# Reading an antibody interface on HmoA

The target is the heme-degrading monooxygenase HmoA from Paenibacillaceae: MISEVASLYIIDGLASEFESQFRRASPLLSGSRGYISHELHKCIEERNKYLLMIKWRSVSDHLISFKQSTAYEEWRLMLAPFFDSAVEAEHYISIRLPSTNSDTSKVSEGPI

The starting design is an antibody Fv, numbered sequentially along each chain: VH: QVQLVQSGGGVVQPGRSLKLSCLASGYTFTYGWMNWVKQRPGRGLEWIGRINTYVGVAHYNQDFKDRFTISRDKSKNTLYLQMNSLRPEDTAVYYCARDIQFEGLDWGQGTLVTVSS VL: DIQMTQSPSTLSASVGDRVTITCKASENINTFLSWYQQKPGKAPKLLIYGASNLHTGVPSRFSGSGSGTDFTLTISSLQPDDFATYYCGQLKGRSDTFGQGTKVEVK

The predicted pose of the binder on its target:
């Protein structure tokens, strides 16, 4: 599982139109081979800044399958007019961390 | 084939105004940013500003912001540079340039503007 | 603003030489850098986009490399047509900036 993370900088005054267009474009992303999930986060501290997070099964599903598809081309055409600057993406592997959530306290009952 | 055909240059007196044109063809005009770049004789490239051709929002080099305005007409696939209060140091070749998704520029042929008495 | 510093400012070379021009950015621009060739009286011509991608119709003796802040244009074997001025440019931010240029001239 690979996490793709991109910072998006949107032209001032277009945030609402961008969000609407992003919702229309989401099926092009979610219908892609190897797609798991995505989230779009709006930055609290900086206006018109968003974080896009996409989870893919593998690097090849993202870098080869999606980026070479007609779906990617259409997705890019729908969204590119809104960008105020270059879109940079980075790819991450999740590092598993111990849970401290109290809701998990009920899952163990055995001597192990 | 992408083509940027420029017009509107010439010789003008100091204090006058001039409007340059850049006609775009061979691609979808509303797909991003277009730029204006100044080059004085024997000098380097100086960015003037850019405009988003979809929405018409522009960003400027602070040195030009007060006197120069970038605009476009979507129905004519044309980019404009309005230059006001011209000075002798504005004598230069002016280029329009298409932004290729922040990775490079396609250039027009350039337009000579000469500001002299 | 992101400042772009080219070196050298002038380079004397002979046909067949390997030519290297460098460009430094004042901050990380990833691969949002391009190289241009300009001959006297002509518009700049795109050579390399995205730091390392050869533009259509550009001879394979041209290559680009680098990412982040340090970038290089290489001409593997200089030809007579290659005597010109070369510029780097960055397009990552809200403003575009260019290097001051490198003139490649006959030795």
């Amino acid at each position: 599982m690979i996490s793709e993370v991109a910072s998006l900088y949107i032209i001032d005054g277009l945030a609402s139109e961008f969000e609407s267009q992003f919702r229309r474009a989401s099926p092009l992303l979610s219908g892609s081979r190897g797609y798991i999930s995505h989230e779009l986060h709006k930055c609290i501290e900086e206006r018109n800044k968003y974080l896009l997070m996409i989870k893919w099964r593998s690097v090849s599903d993202h870098l080869i399958s999606f980026k070479q598809s007609t779906a990617y081309e259409e997705w890019r055409l729908m969204l590119a007019p809104f960008f105020d600057s270059a879109v940079e993406a980075e790819h991450y592997i999740s590092i598993r961390l111990p849970s401290t959530n109290s809701d998990t306290s009920k899952v163990s009952e055995g001597p192990i | 084939q992408v083509q940027l055909v420029q017009s509107g240059g010439g010789v003008v007196q100091p204090g006058r105004s001039l409007k340059l044109s850049c006609l775009a063809s061979g691609y979808t005009f509303t797909y991003g940013w277009m730029n204006w770049v100044k080059q004085r004789p024997g000098r380097g490239l100086e960015w003037i500003g850019r405009i988003n051709t979809y929405v018409g929002v522009a960003h400027y080099n602070q040195d030009f912001k007060d006197r120069f305005t970038i605009s476009r007409d979507k129905s004519k696939n044309t980019l404009y540079l309005q230059m006001n209060s011209l000075r002798p140091e504005d004598t230069a070749v002016y280029y329009c340039a298409r932004d290729i998704q922040f990775e490079g520029l396609d250039w027009g042929q350039g337009t000579l503007v000469t500001v002299s008495s | 603003d992101i400042q772009m510093t080219q070196s050298p400012s002038t380079l004397s070379a002979s046909v067949g030489d390997r030519v290297t021009i460098t460009c430094k950015a004042s901050e990380n621009i990833n691969t949002f850098l391009s190289w241009y060739q300009q001959k006297p009286g002509k518009a700049p011509k795109l050579l390399i986009y995205g730091a390392s991608n050869l533009h259509t119709g550009v001879p394979s003796r041209f290559s680009g490399s680098g990412s982040g802040t340090d970038f290089t244009l290489t001409i593997s074997s200089l030809q007579p047509d290659d005597f010109a001025t070369y510029y780097c440019g960055q397009l990552k931010g809200r403003s575009d900036t260019f290097g001051q240029g490198t003139k490649v001239e006959v030795k």

The site centers on a target loop running from Phe83 to Val87, which leads into a strand at Glu88. Beside it lie the hydrophobic loop residues Ile11 and Leu14, and helical surfaces bearing Glu17, Arg76, Leu77, Ala80, Pro81 and Phe82. All structures here are predicted, and every verdict on binding is computed from their interfaces rather than measured. Each trial is built on the working design, the best so far, and compared with it.

## The central loop and its surroundings

Trial 1 combines heavy-chain Y54F and F102Q, and the predicted effect on binding is strongly unfavorable. In the starting design, Tyr54 hydrogen-bonds to target Glu17 and rests on Pro81, while Phe102 lies against target Ser85 and Ala86. One substitution removes a hydroxyl, and the other trades an aromatic face for a flexible amide. The variant cannot be placed reliably on the target, and either change could be responsible.

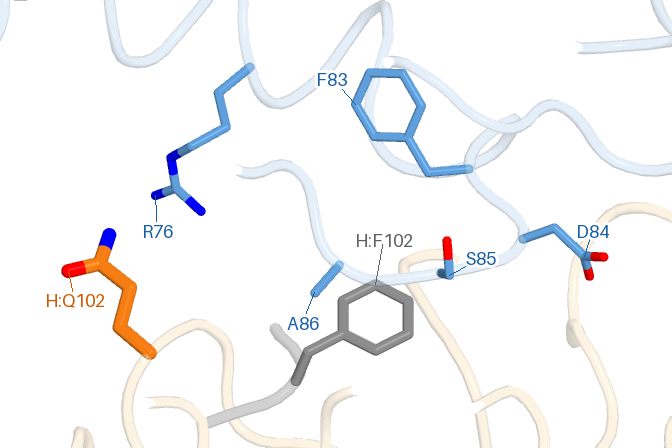
Heavy-chain F102Q, overlaid on the earlier pose near target Phe83 to Ala86, with the old side chain gray, the new one orange and target residues blue. Only one of the repeated predictions is pictured each time, with dashes for its possible hydrogen bonds; the text counts only contacts that most of the models share.

Trial 2 pairs heavy-chain F102Q with light-chain R94N. In silico, affinity falls far below that of the working design. Arg94 forms a salt bridge with target Asp84, which a short, neutral asparagine cannot reproduce. Again no dependable pose emerges. Suspicion falls on the shared F102Q, though neither trial isolates it.

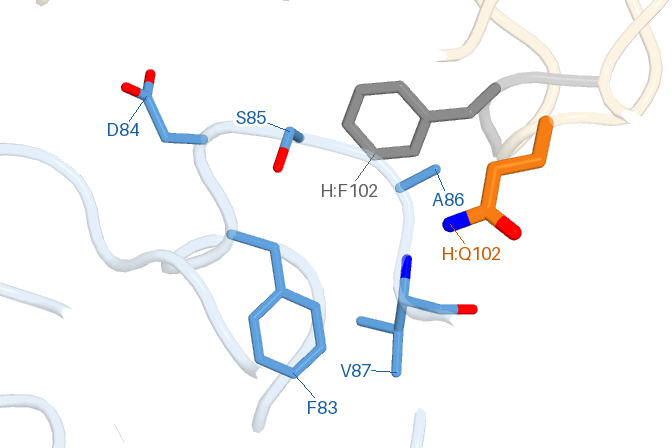
Heavy-chain F102Q, overlaid on the earlier pose beside target Phe83 to Val87.

Trial 3 makes heavy-chain A58T and light-chain D96S, and its predicted affinity is improved. Neither position touches the target consistently, before or after, so contacts do not explain the gain. Removing a negative charge may suit this acidic site, but the pair is only tested together. Both substitutions enter the working design.

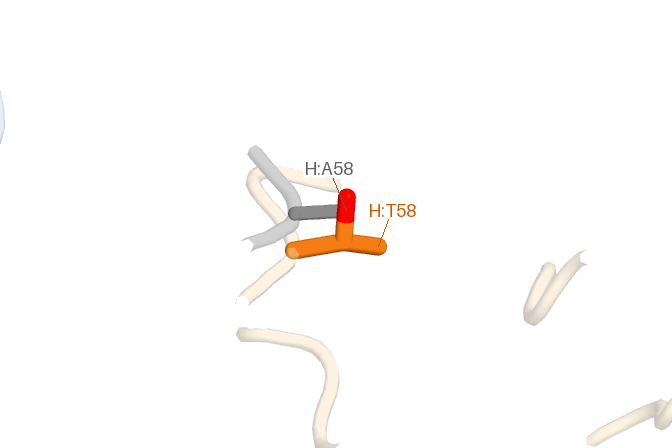
Heavy-chain A58T, with no target residue near enough to draw.

## The heavy chain around target Ile11 and Asp84

In trial 4, heavy-chain W33S leaves the antibody a much weaker binder in the model. Trp33 packs against target Ile11 and Asp84 and hydrogen-bonds to the backbone of Phe83, so its indole links separate target loops. Serine is probably too small to span them, and the predicted complex becomes uncertain.

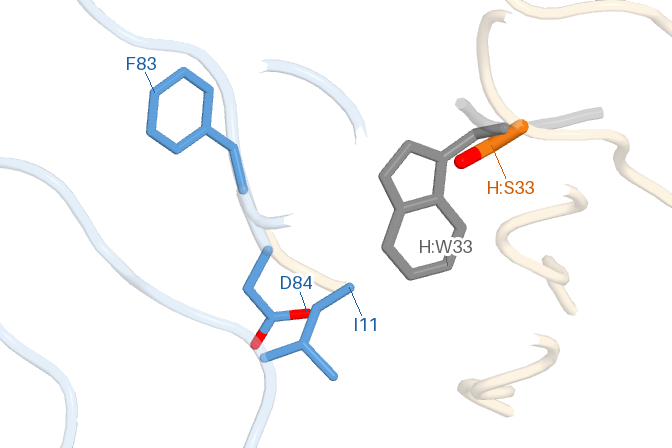
Heavy-chain W33S beside target Ile11, Phe83 and Asp84.

Trial 5 introduces heavy-chain R50E and H59N, with a strongly unfavorable predicted effect. Arg50 hydrogen-bonds to the backbone of target Asp84, and His59 both hydrogen-bonds to and packs against that residue. Neither replacement holds a steady contact, and Glu50 may be repelled by the aspartate. Nearby, heavy-chain Trp33 loses its packing on Asp84, and Val55 and Val57 lose theirs on Ile11. A new hydrogen bond from heavy-chain Tyr31 to target Arg76 does not make up the difference.

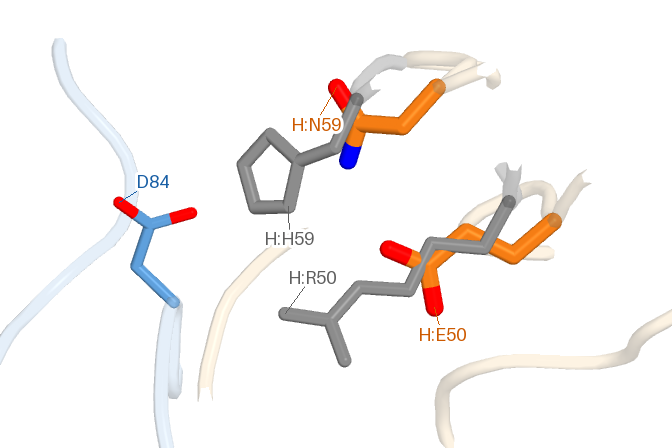
Heavy-chain R50E and H59N near target Asp84.

Trial 6 tests heavy-chain W33F with V57I, and computed affinity declines. Ile57 meets target Ile11 as valine does, but Phe33 only grazes Phe83 and Asp84 and has no ring NH to donate a hydrogen bond. The heavy-chain Arg50 bond to Asp84 also disappears, as does packing of light-chain Lys92 on Glu88. Taken with W33S, this suggests that position 33 needs the reach and hydrogen bonding of an indole, although V57I may contribute.

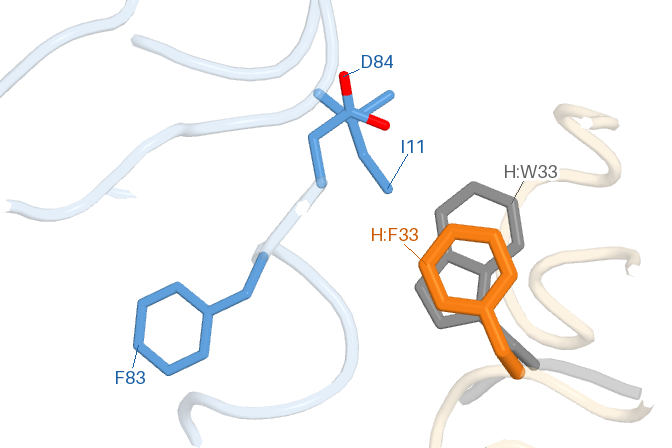
Heavy-chain W33F beside target Ile11, Phe83 and Asp84.

## The CDR3 loops

For trial 7, light-chain L91G, the predicted affinity is improved. Neither leucine nor glycine has a lasting contact with the target. Hydrogen bonds are actually lost, between heavy-chain Arg50 and the Asp84 backbone, and between the backbones of light-chain Lys92 and target Ala86. Glycine may let CDR-L3 settle more comfortably, but the contacts offer no explanation. L91G is carried forward.

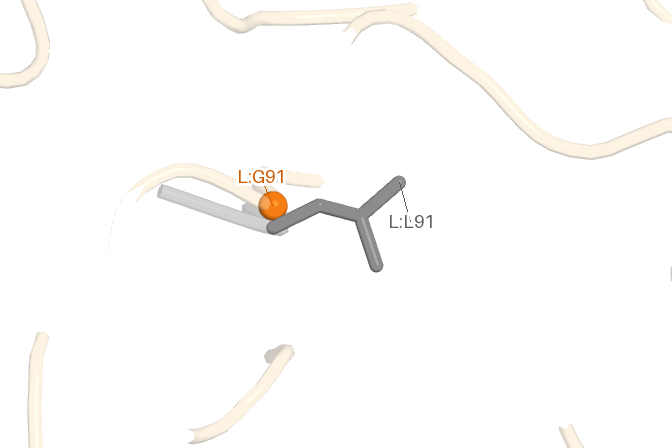
Light-chain L91G, with no target residue within drawing range.

In trial 8, heavy-chain F102I makes a much weaker predicted binder. Isoleucine keeps the contact with target Ala86 but gives up Ser85. Around target Asp84, heavy-chain His59 loses its hydrogen bond and packing and Trp33 loses its packing, although heavy-chain Arg50 regains its bond and light-chain Arg94 adds packing. This single substitution shows that hydrophobicity alone is insufficient: a flat ring probably fits the loop better than a branched chain.

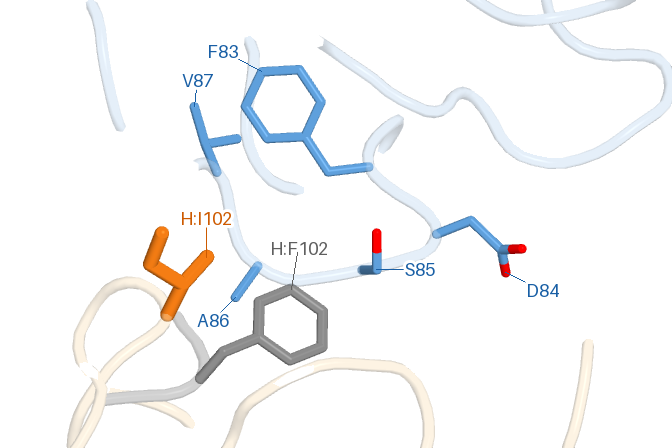
Heavy-chain F102I against target Phe83 to Val87.

Trial 9 combines heavy-chain F102L and light-chain F32Y, and the modelled effect on binding is severely unfavorable. The original phenylalanines cover adjoining stretches of the target, Phe102 on Ser85 and Ala86, and Phe32 on Ala86, Val87 and Glu88. The variant yields no trustworthy pose. Losing the ring at 102 fits the isoleucine result, but the added hydroxyl at 32 could also interfere.

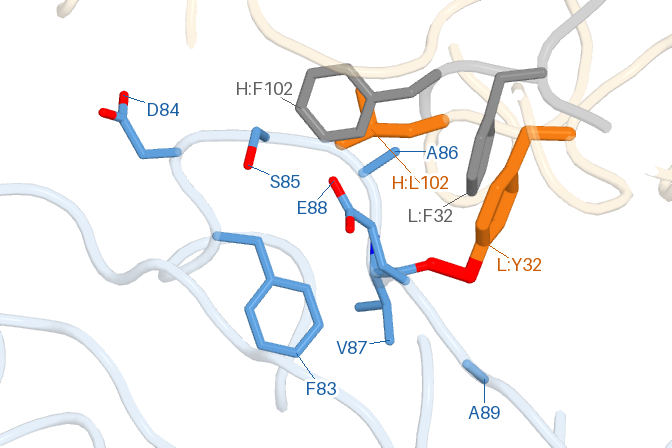
Heavy-chain F102L and light-chain F32Y along target Phe83 to Ala89.

## The flanks and the aromatic center

Trial 10 makes heavy-chain Y31L and light-chain F32D. In silico, affinity drops steeply. Tyr31 rests on target Leu77, while Phe32 covers Ala86 to Glu88 on the other flank. Aspartate removes that ring and would bring a negative charge close to Glu88, a plausible source of trouble. With no reliable pose, this trial cannot separate the two changes.

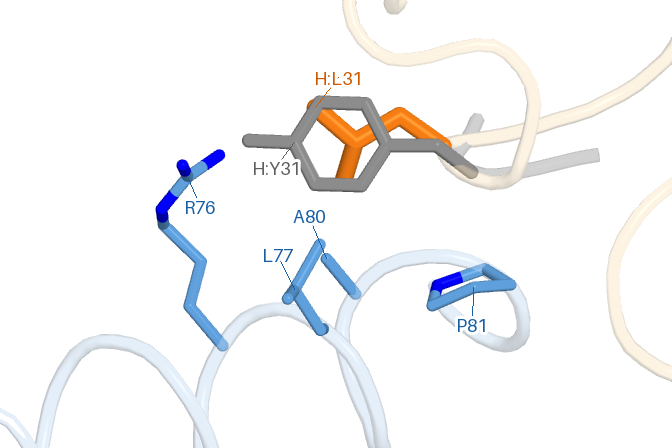
Heavy-chain Y31L near target Arg76, Leu77, Ala80 and Pro81.

With heavy-chain Y54R and V55N in trial 11, predicted affinity is badly compromised. Tyr54 hydrogen-bonds to target Glu17 and packs against it and Pro81, while Val55 touches Ile11 and Leu14. Arginine could in principle pair with Glu17, yet the model finds no convincing placement. Replacing both a ring and a nonpolar side chain probably leaves this largely hydrophobic patch poorly matched.

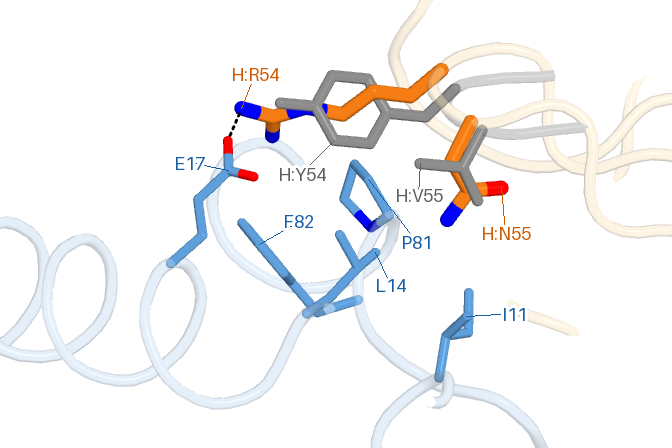
Heavy-chain Y54R and V55N near target Ile11, Leu14, Glu17, Pro81 and Phe82.

In trial 12, heavy-chain F29L and F102W leave the antibody a far weaker binder by prediction. Position 29 has no steady target contact in either form. Trp102 keeps Ser85 and Ala86 and also reaches Asp84, but heavy-chain Trp33 loses its own packing there, and heavy-chain Gln101 loses its hydrogen bond to Arg76 and its contact with Ala80. The larger ring may displace its neighbors, though F29L could also disturb CDR-H1.

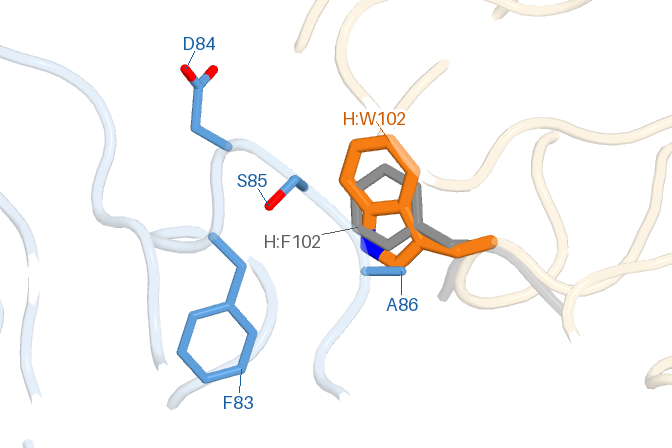
Heavy-chain F102W against target Phe83 to Ala86.

Trial 13 pairs heavy-chain Y31L with light-chain N30H, and the predicted effect on binding is about neutral. Leu31 retains the packing on target Leu77. His30 keeps the hydrogen bond that asparagine makes to target Glu88 and adds some packing. Leucine thus seems tolerated at 31, which points toward F32D as the main problem in trial 10. The working design stays unchanged.

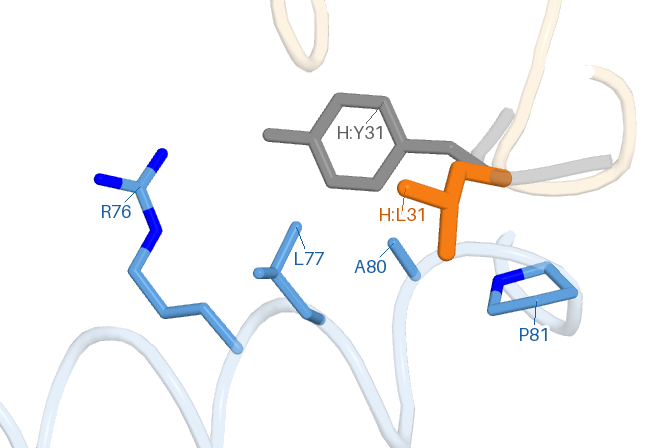
Heavy-chain Y31L beside target Arg76, Leu77, Ala80 and Pro81.

Trial 14 introduces heavy-chain V55A and V57A, and computed affinity improves on the working design. Ala55 still packs against target Ile11 and Leu14, whereas Ala57 only brushes Ile11, and heavy-chain Gln101 loses its contact with Ala80. No new contact accounts for the gain. Smaller nonpolar side chains may let CDR-H2 sit more easily on this patch, but neither can be credited alone. Both are kept.

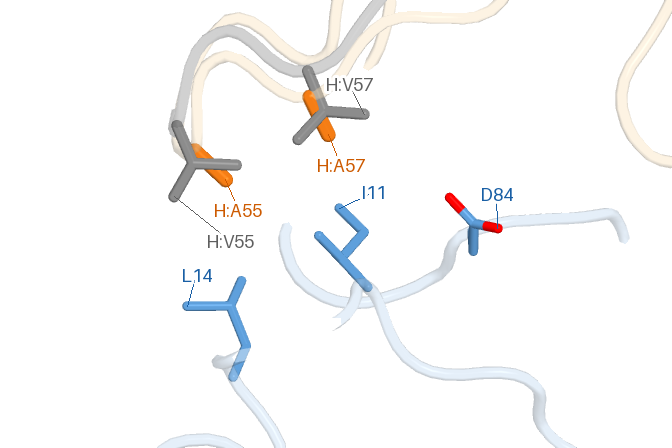
Heavy-chain V55A and V57A near target Ile11, Leu14 and Asp84.

## The strand at target Glu88

For light-chain N30Q in trial 15, predicted affinity is essentially unaltered. The longer amide packs against target Glu88 instead of hydrogen-bonding to it, and light-chain Phe32 loses its packing on the same residue. Together with the histidine variant, this suggests that the hydrogen bond from position 30 is dispensable. The working design keeps Asn30.

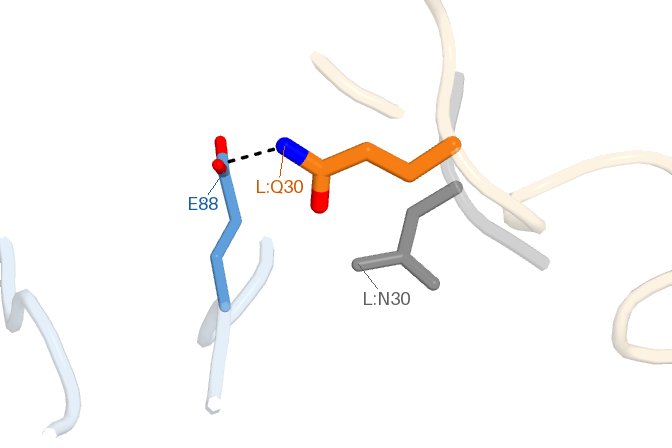
Light-chain N30Q beside target Glu88.

In trial 16, heavy-chain F102Y and light-chain F32N give a weaker predicted binder. Tyr102 preserves the packing on target Ser85 and Ala86 and adds a hydrogen bond to the Phe83 backbone. Asn32 hydrogen-bonds to Glu88, but the ring's packing on Ala86 and Glu88 is gone, along with the salt bridge from light-chain Lys92 to Glu88. These losses appear to outweigh the new bonds, and the effect of F102Y alone remains unknown.

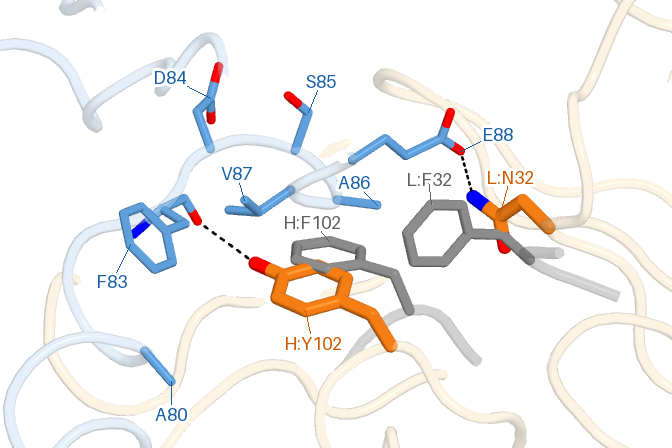
Heavy-chain F102Y and light-chain F32N near target Ala80 and Phe83 to Glu88.

## What this target wants

The best design overall comes from trial 14 and carries heavy-chain V55A, V57A and A58T with light-chain L91G and D96S. Its interface is modelled with confidence, and it is predicted to bind far better than the starting design.

Its sequence is: VH: QVQLVQSGGGVVQPGRSLKLSCLASGYTFTYGWMNWVKQRPGRGLEWIGRINTYAGATHYNQDFKDRFTISRDKSKNTLYLQMNSLRPEDTAVYYCARDIQFEGLDWGQGTLVTVSS VL: DIQMTQSPSTLSASVGDRVTITCKASENINTFLSWYQQKPGKAPKLLIYGASNLHTGVPSRFSGSGSGTDFTLTISSLQPDDFATYYCGQGKGRSSTFGQGTKVEVK

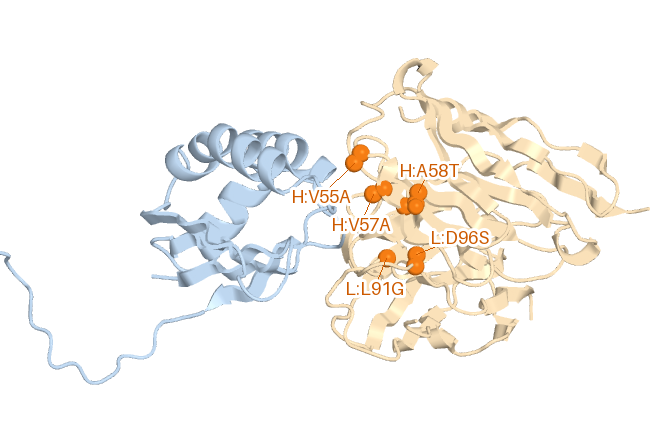
The whole final complex, with the target pale blue, the binder pale orange and side chains that differ from the start shown as orange spheres.

The predictions favor an aromatic core fitted to the target's central loop. Heavy-chain Trp33 spans Ile11 and Asp84 while hydrogen-bonding to the Phe83 backbone, heavy-chain Phe102 covers Ser85 and Ala86, and light-chain Phe32 continues over Ala86 and Glu88. Heavy-chain Tyr54 lies against Leu14, Pro81 and Phe82 and hydrogen-bonds to Glu17. Every variant that alters one of these four is predicted to bind less well, though only positions 33 and 102 are tested alone.

Around that core, the favored design offers hydrogen-bond donors and positive charge: heavy-chain His59 for Asp84, heavy-chain Asn52 for the Pro81 backbone, and light-chain Lys92 for Glu88. Heavy-chain 31 appears to accept tyrosine or leucine against Leu77, and light-chain 30 accepts several polar side chains.

The computed gains come from small nonpolar residues at heavy-chain 55 and 57, near Ile11 and Leu14, and from positions without steady target contact, including glycine at light-chain 91. The predictions argue against shrinking or enlarging the core rings, placing acidic side chains near Asp84 or Glu88, and trading established packing for extra hydrogen bonds.